The starting design was a nanobody modelled against a bacteriocin immunity protein from Leuconostoc. Residues are numbered sequentially along each chain, without an antibody numbering scheme.

Target sequence: MNRKKTQFWQMVNEIATDSSSDISRQEREILAHANQNMEHGIDDIKVAEDLKYKLSEQFITQGRLSATLVPIQSELLRLYLGYGRRDNISL

Starting nanobody: QVQLVESGGGLVQAGGSLRLSCAASGFTLGIDFMAWYRQAPGKEREWVAAIDLIFGLTKYADSVKGRFTISRDNAKNTVYLQMNSLKPEDTAVYYCYVVLDKEYWGQGTQVTVSA

The nanobody lay across a largely helical surface. Its CDR2 residues I54, F55 and L57 covered the target helix running from K52 to I60, while its D52 formed a salt bridge with target K52 and a hydrogen bond with target S56. In CDR1, D32 also paired with target K52, and F33 lay against target S56, F59 and Q73. CDR3 reached target F59, V70 and S74, and framework residues Y37 and W47 met the target loop at G63.

Nothing here was measured: the structures were predicted, and every effect on binding was judged from how a model rated the interface. Each mutant was compared with the parent sequence, meaning the best design up to that point.

F55W, in CDR2, gave a poorer predicted binder. The phenylalanine had rested against target K52, Y53 and S56, whereas the mutant could not be placed with confidence. The larger indole ring may have fitted this patch of helix less well.

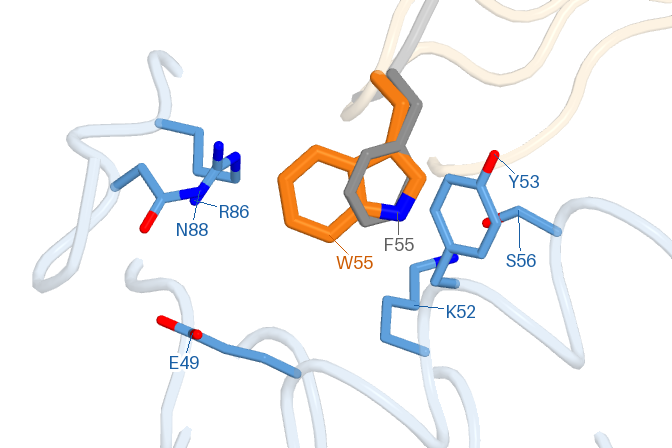
F55W beside target K52, Y53 and S56, with the old side chain gray, the new one orange and target residues blue. In every panel, a dashed line is a polar contact in that particular model; the text follows the consensus of the predictions, so the two can differ.

Combining D52N, T58V, Y97L and K102R also made a poorer predicted binder, with no reliable pose. Binder D52 gave up the charge it had paired with target K52, and Y97 the ring it had set against target F59. Binder T58 and K102 had only grazed the target. No single change could be blamed.

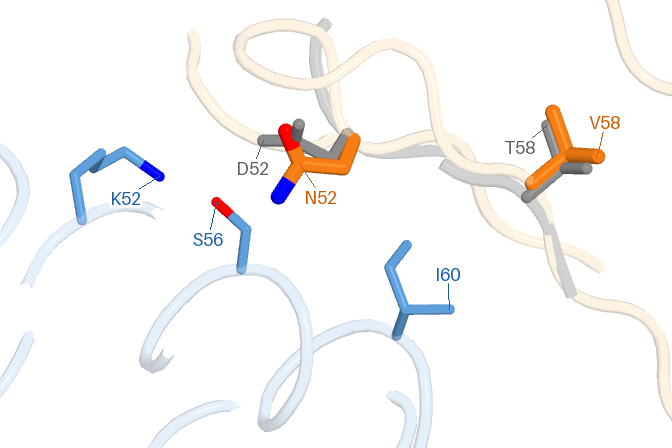
D52N and T58V near target K52, S56 and I60, with the mutant laid onto the parent's pose.

With Y97F alone, in CDR3, predicted binding was poorer and the pose uncertain. Phenylalanine keeps the ring that had met target F59 and lacks only the hydroxyl. That group had no evident hydrogen bond to the target, so the contacts did not explain the loss.

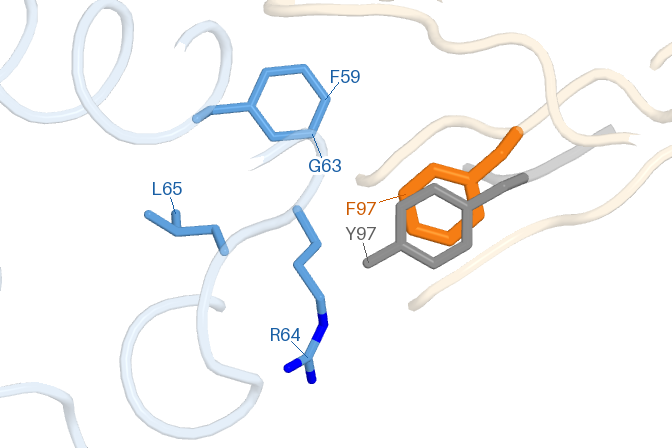
Y97F with target F59, G63, R64 and L65.

The CDR1 change D32Y produced a poorer predicted binder, again without a trustworthy pose. The aspartate had formed a salt bridge with target K52 and touched Q73. A bulky, neutral ring cannot make that charge pair, and either its size or its neutrality may have mattered.

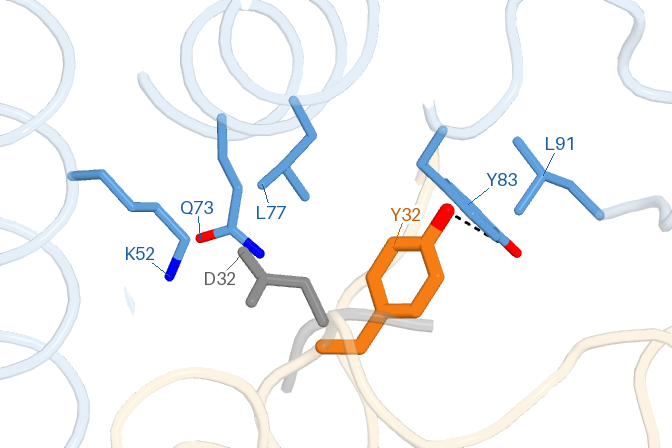
D32Y among target K52, Q73, L77 and Y83.

A mutant carrying D32H, M34F, F55L and Y97L was a poorer predicted binder that found no dependable placement. It removed an acid facing target K52 and the rings lying on target Y53 and F59, while enlarging binder residue 34, which had scarcely reached the target. These effects could not be separated, and the starting design remained the parent sequence.

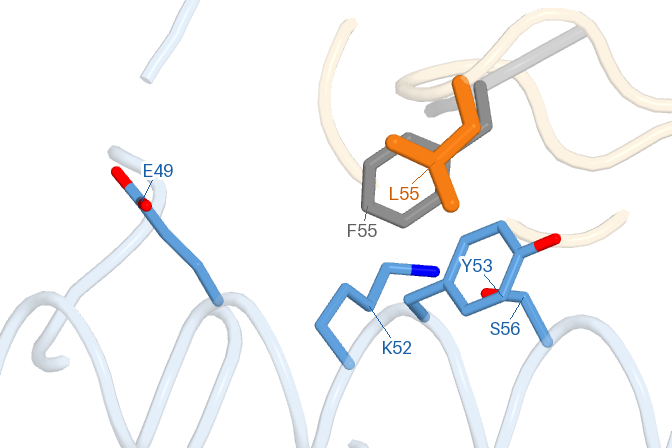
F55L next to target E49, K52, Y53 and S56.

G30P, in CDR1, yielded a far better predicted binder and became the parent sequence. The glycine had made no consistent contact, but proline settled against target Y83. Binder F33 also gained target L55, and binder A35 and A50 closed onto target F59. In exchange, binder D52 left target I60, and the L100 backbone lost its hydrogen bond to target S74. Proline restricts the backbone and stacks well on aromatic rings, and either property may have helped seat the loop in this sequence.

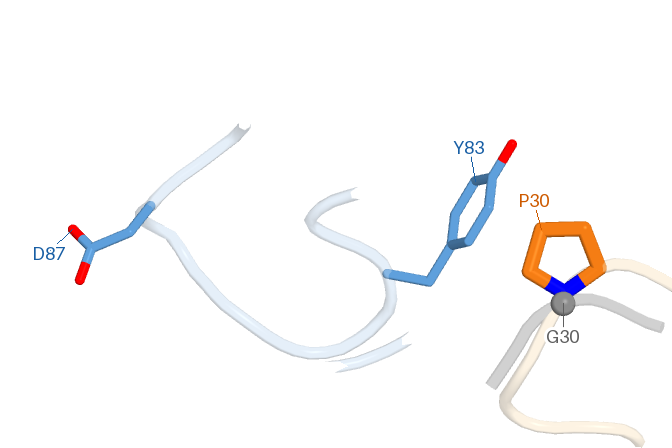
G30P with target Y83 and D87.

Adding M34V made a better predicted binder still, and it was carried forward. Both methionine and valine only brushed target F59, so direct contacts offered no explanation. A compact, branched side chain may have supported CDR1 differently from within the nanobody.

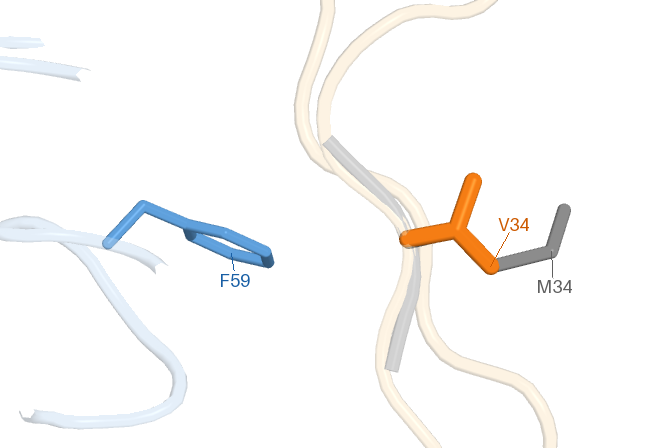
M34V near target F59.

L100Q left predicted binding about the same and was not kept. This CDR3 leucine had skimmed target V70, Q73, S74 and L77, and glutamine skimmed all but L77. Such loose contact suggested that the position had little need of a hydrophobic side chain.

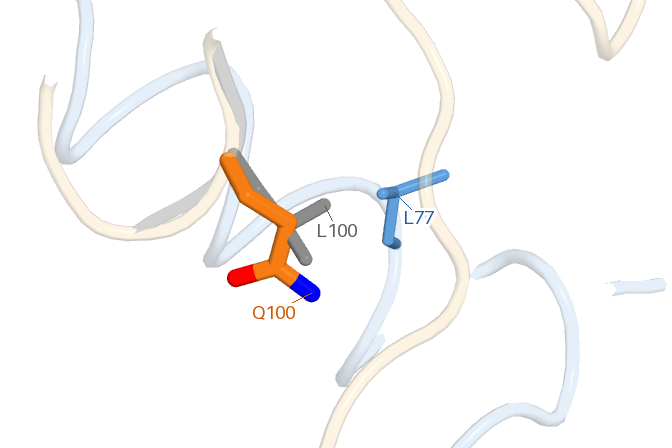
L100Q near target L77.

L29S, in CDR1, was a poorer predicted binder. Leucine had leaned on target Y83, which the short, polar serine hardly reached. The loss of nonpolar contact with that ring was a plausible cause.

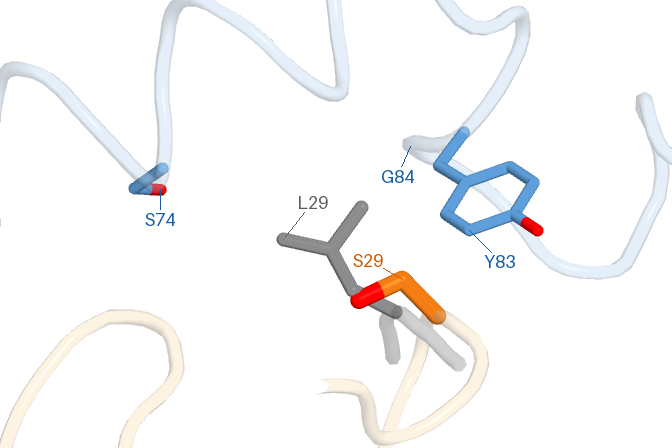
L29S with target S74, Y83 and G84.

Together, L29I, F33Q, L57R and K102F made a poorer predicted binder. Binder I29 moved from target Y83 to L77 and R78. Binder Q33 traded much of the phenylalanine's broad packing for hydrogen bonds to target S56 and Q73, R57 hydrogen-bonded to target Y53, and F102 stayed peripheral. Meanwhile, binder D52 lost its salt bridge to target K52, and binder D32 its hydrogen bond to target Q73. New hydrogen bonds were therefore no guarantee of improvement, though no individual change was isolated.

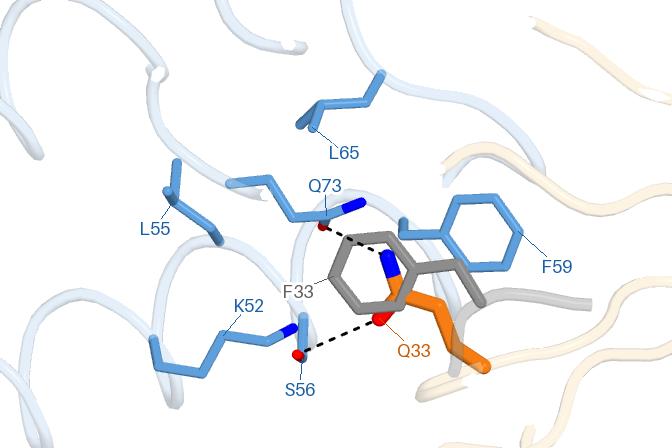
F33Q surrounded by target K52, L55, S56, F59, L65 and Q73.

The CDR2 change L57V gave a far poorer predicted binder. Leucine had spanned target Y53, S56, E57 and I60, while valine held no lasting contact. The pose shifted, and binder F33 left target L55 and F59 for Y53, E57 and I60, part of the patch leucine had covered. Valine is shorter and branches nearer the backbone, so leucine's reach and shape probably helped hold the nanobody in register.

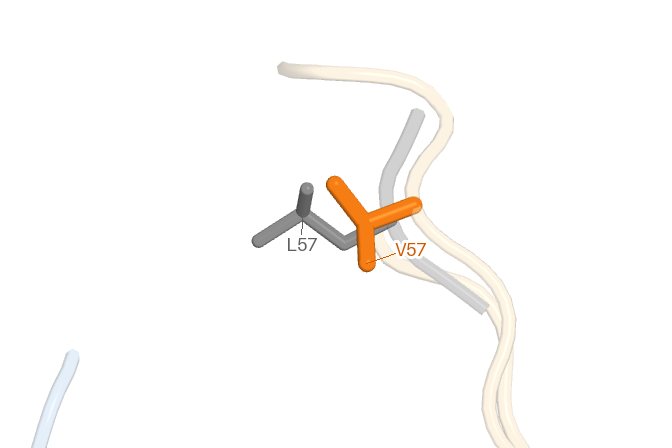
L57V with the old binder laid onto the new pose, where no target residue is close enough to be drawn.

Predicted binding was also far poorer with D52Q, T58Y, Y97W and V99I. Binder Q52 kept the hydrogen bond to target S56 but could not form the salt bridge to K52. Binder W97 lost target R64, I99 lost target F59, and Y58 remained marginal. Binder F33 also came away from target L55 and L65, so the damage was spread across the interface.

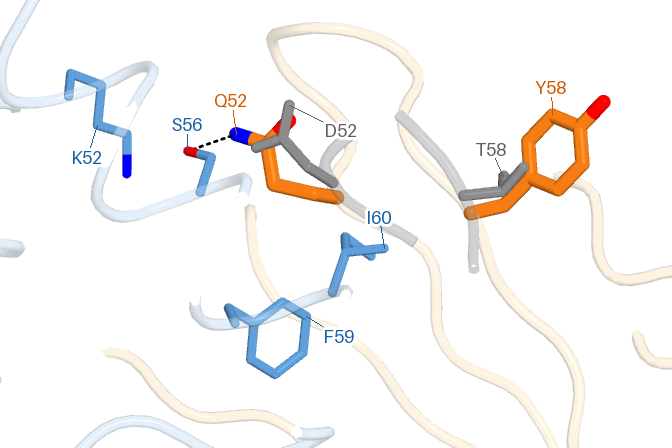
D52Q and T58Y with target K52, S56, F59 and I60.

D52N on its own was a far poorer predicted binder, for which no convincing pose emerged. Asparagine is nearly the size of aspartate and can still hydrogen-bond, but it has no charge to offer target K52. This pointed to the salt bridge as an anchor, consistent with the other mutants that neutralized binder position 52.

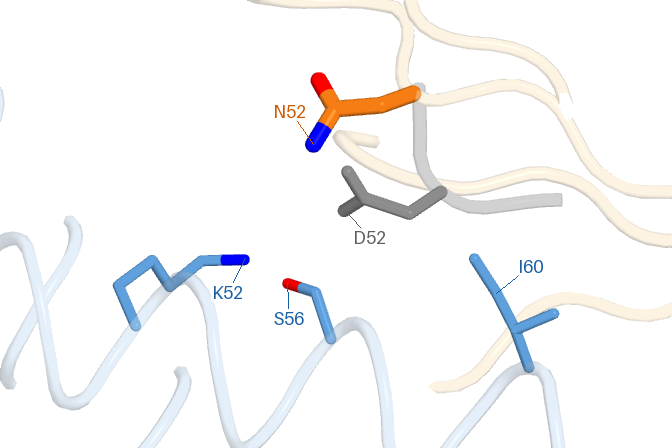
D52N beside target K52, S56 and I60.

P30G, F33Q, T58I and L100T together gave a better predicted binder, which became the parent sequence. The restored binder G30 only grazed target Y83 and G84. Binder Q33 covered less surface than phenylalanine but stayed on target F59 and hydrogen-bonded to Q73, while I58 and T100 made only light contact. Elsewhere, binder D32 gained target L77, W47 gained target Q62, and I54 gained target K52. The credit belonged to the combination. Proline had proved dispensable in this setting, and F33Q had now appeared in both a poorer and a better mutant.

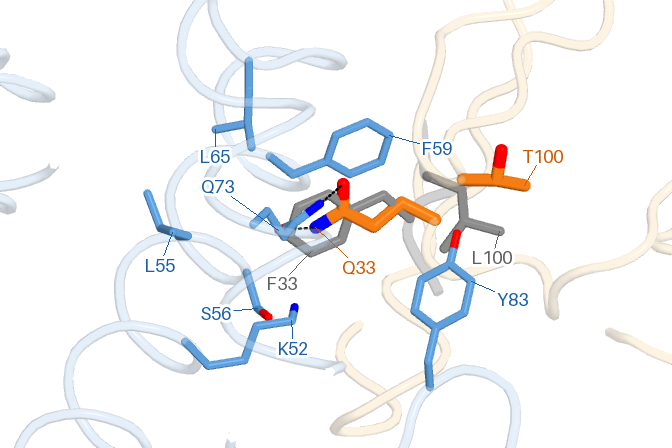
F33Q and L100T with target K52, F59, Q73 and Y83.

The set I54S, F55D, L57I and T100S resulted in a far poorer predicted binder. Binder I54 had packed against target K52, L77 and I89, and F55 against target K52 and Y53. Their polar replacements hydrogen-bonded to target K52 and S56 respectively, but gave up that packing. Binder I57 retained only target I60, and S100 stayed at the margin. The likeliest reading was that these hydrogen bonds could not make up for stripping away CDR2's nonpolar surface.

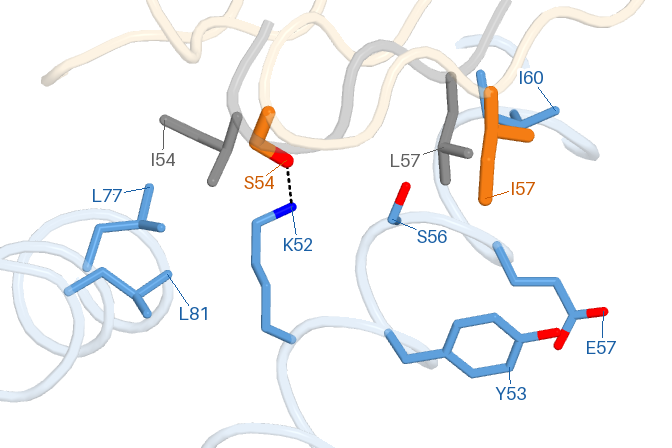
L57I and I54S with target K52, Y53, S56, E57, I60 and L77.

D101I, in CDR3, made a poorer predicted binder. The aspartate had lightly touched target V70, P71 and S74, and isoleucine pressed more closely on S74. Binder I31 and F55 gained contacts too, but binder D32 and I54 both lost target L77, and I54 also left target K52. The local gain may have come at the cost of a better fit elsewhere.

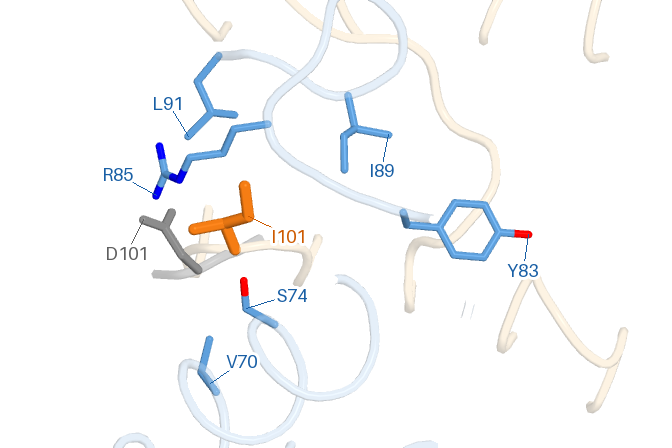
D101I near target V70, S74, Y83 and R85.

A poorer predicted binder also came from L29F, T100K, K102W and E103W. Binder F29 left target Y83, and K100 brought a positive charge close to target R85. Binder W103 lay against target A67 and V70 but forfeited the glutamate's salt bridge with target R64, while W102 added little contact. Charge repulsion, the lost ion pair and the lost packing could each have contributed.

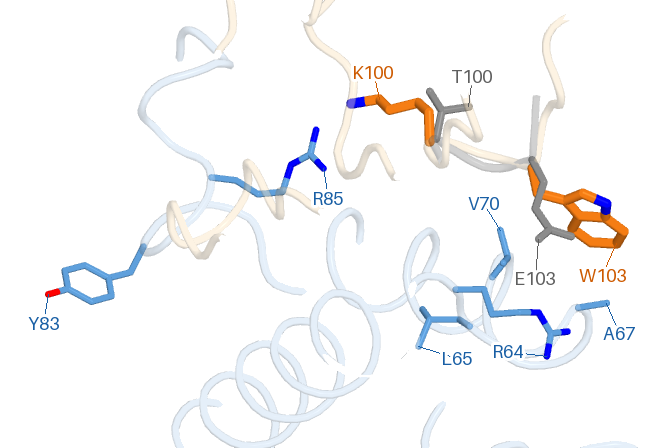
E103W and T100K with target R64, A67, V70 and R85.

With D52Q, I54Y, F55D and T100M, the nanobody was a far poorer predicted binder and had no credible pose. The changes removed the charge paired with target K52 and replaced both CDR2 side chains that packed on that lysine, besides altering the peripheral binder position 100. The result agreed with earlier CDR2 losses without apportioning them.

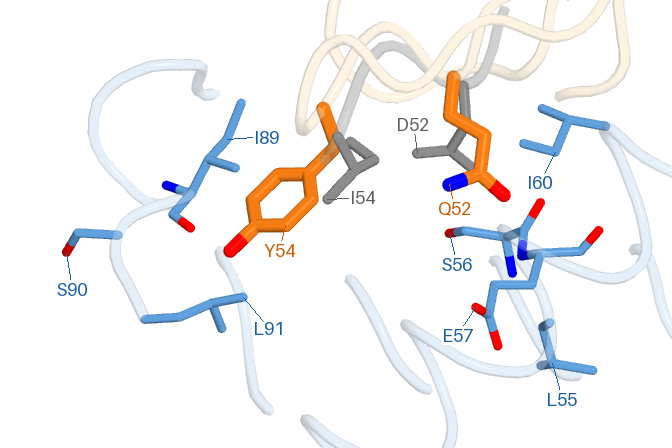
I54Y and D52Q near target L55, S56, E57 and I60, with the mutant laid onto the parent's pose.

The best design overall carried F33Q, M34V, T58I and L100T, with position 30 back at glycine. It was a far better predicted binder than the start, and its interface was modelled with confidence.

Final nanobody: QVQLVESGGGLVQAGGSLRLSCAASGFTLGIDQVAWYRQAPGKEREWVAAIDLIFGLIKYADSVKGRFTISRDNAKNTVYLQMNSLKPEDTAVYYCYVVTDKEYWGQGTQVTVSA

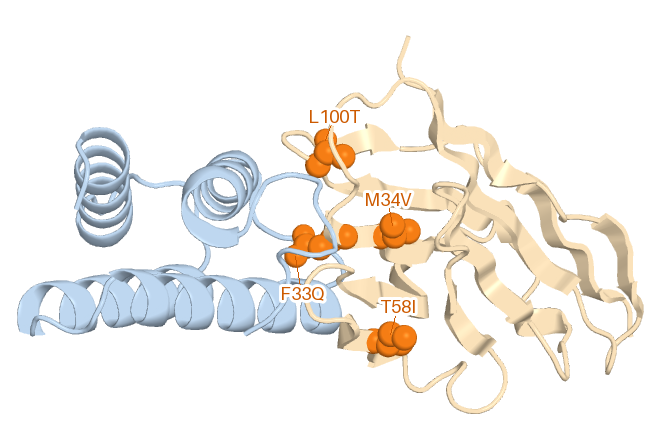
The final complex, with the target pale blue, the binder pale orange and side chains that differ from the start as orange spheres.

Against this target, the predictions favored a firm CDR2 grip on the helix from K52 to I60. That meant aspartate at binder position 52 to engage target K52 and S56, leucine at 57 to reach along the helix, and nonpolar bulk at 54 and 55, with phenylalanine preferred to tryptophan at 55. Target F59 was enclosed by binder Q33, A35, A50 and Y97, and no replacement tried for that tyrosine appeared in an improved mutant. Around this core, the favored design kept binder L29 on target Y83, aspartate at 32 and 101, valine at 34, Y37 and W47 on the target's G63 loop, and E103 paired with target R64. Binder position 100 tolerated a neutral polar side chain.

The predictions argued most clearly against neutralizing binder D52 or shortening L57. Less directly, they disfavored trading CDR2 packing for small polar groups, placing a positive charge near target R85, and giving up the salt bridge to target R64.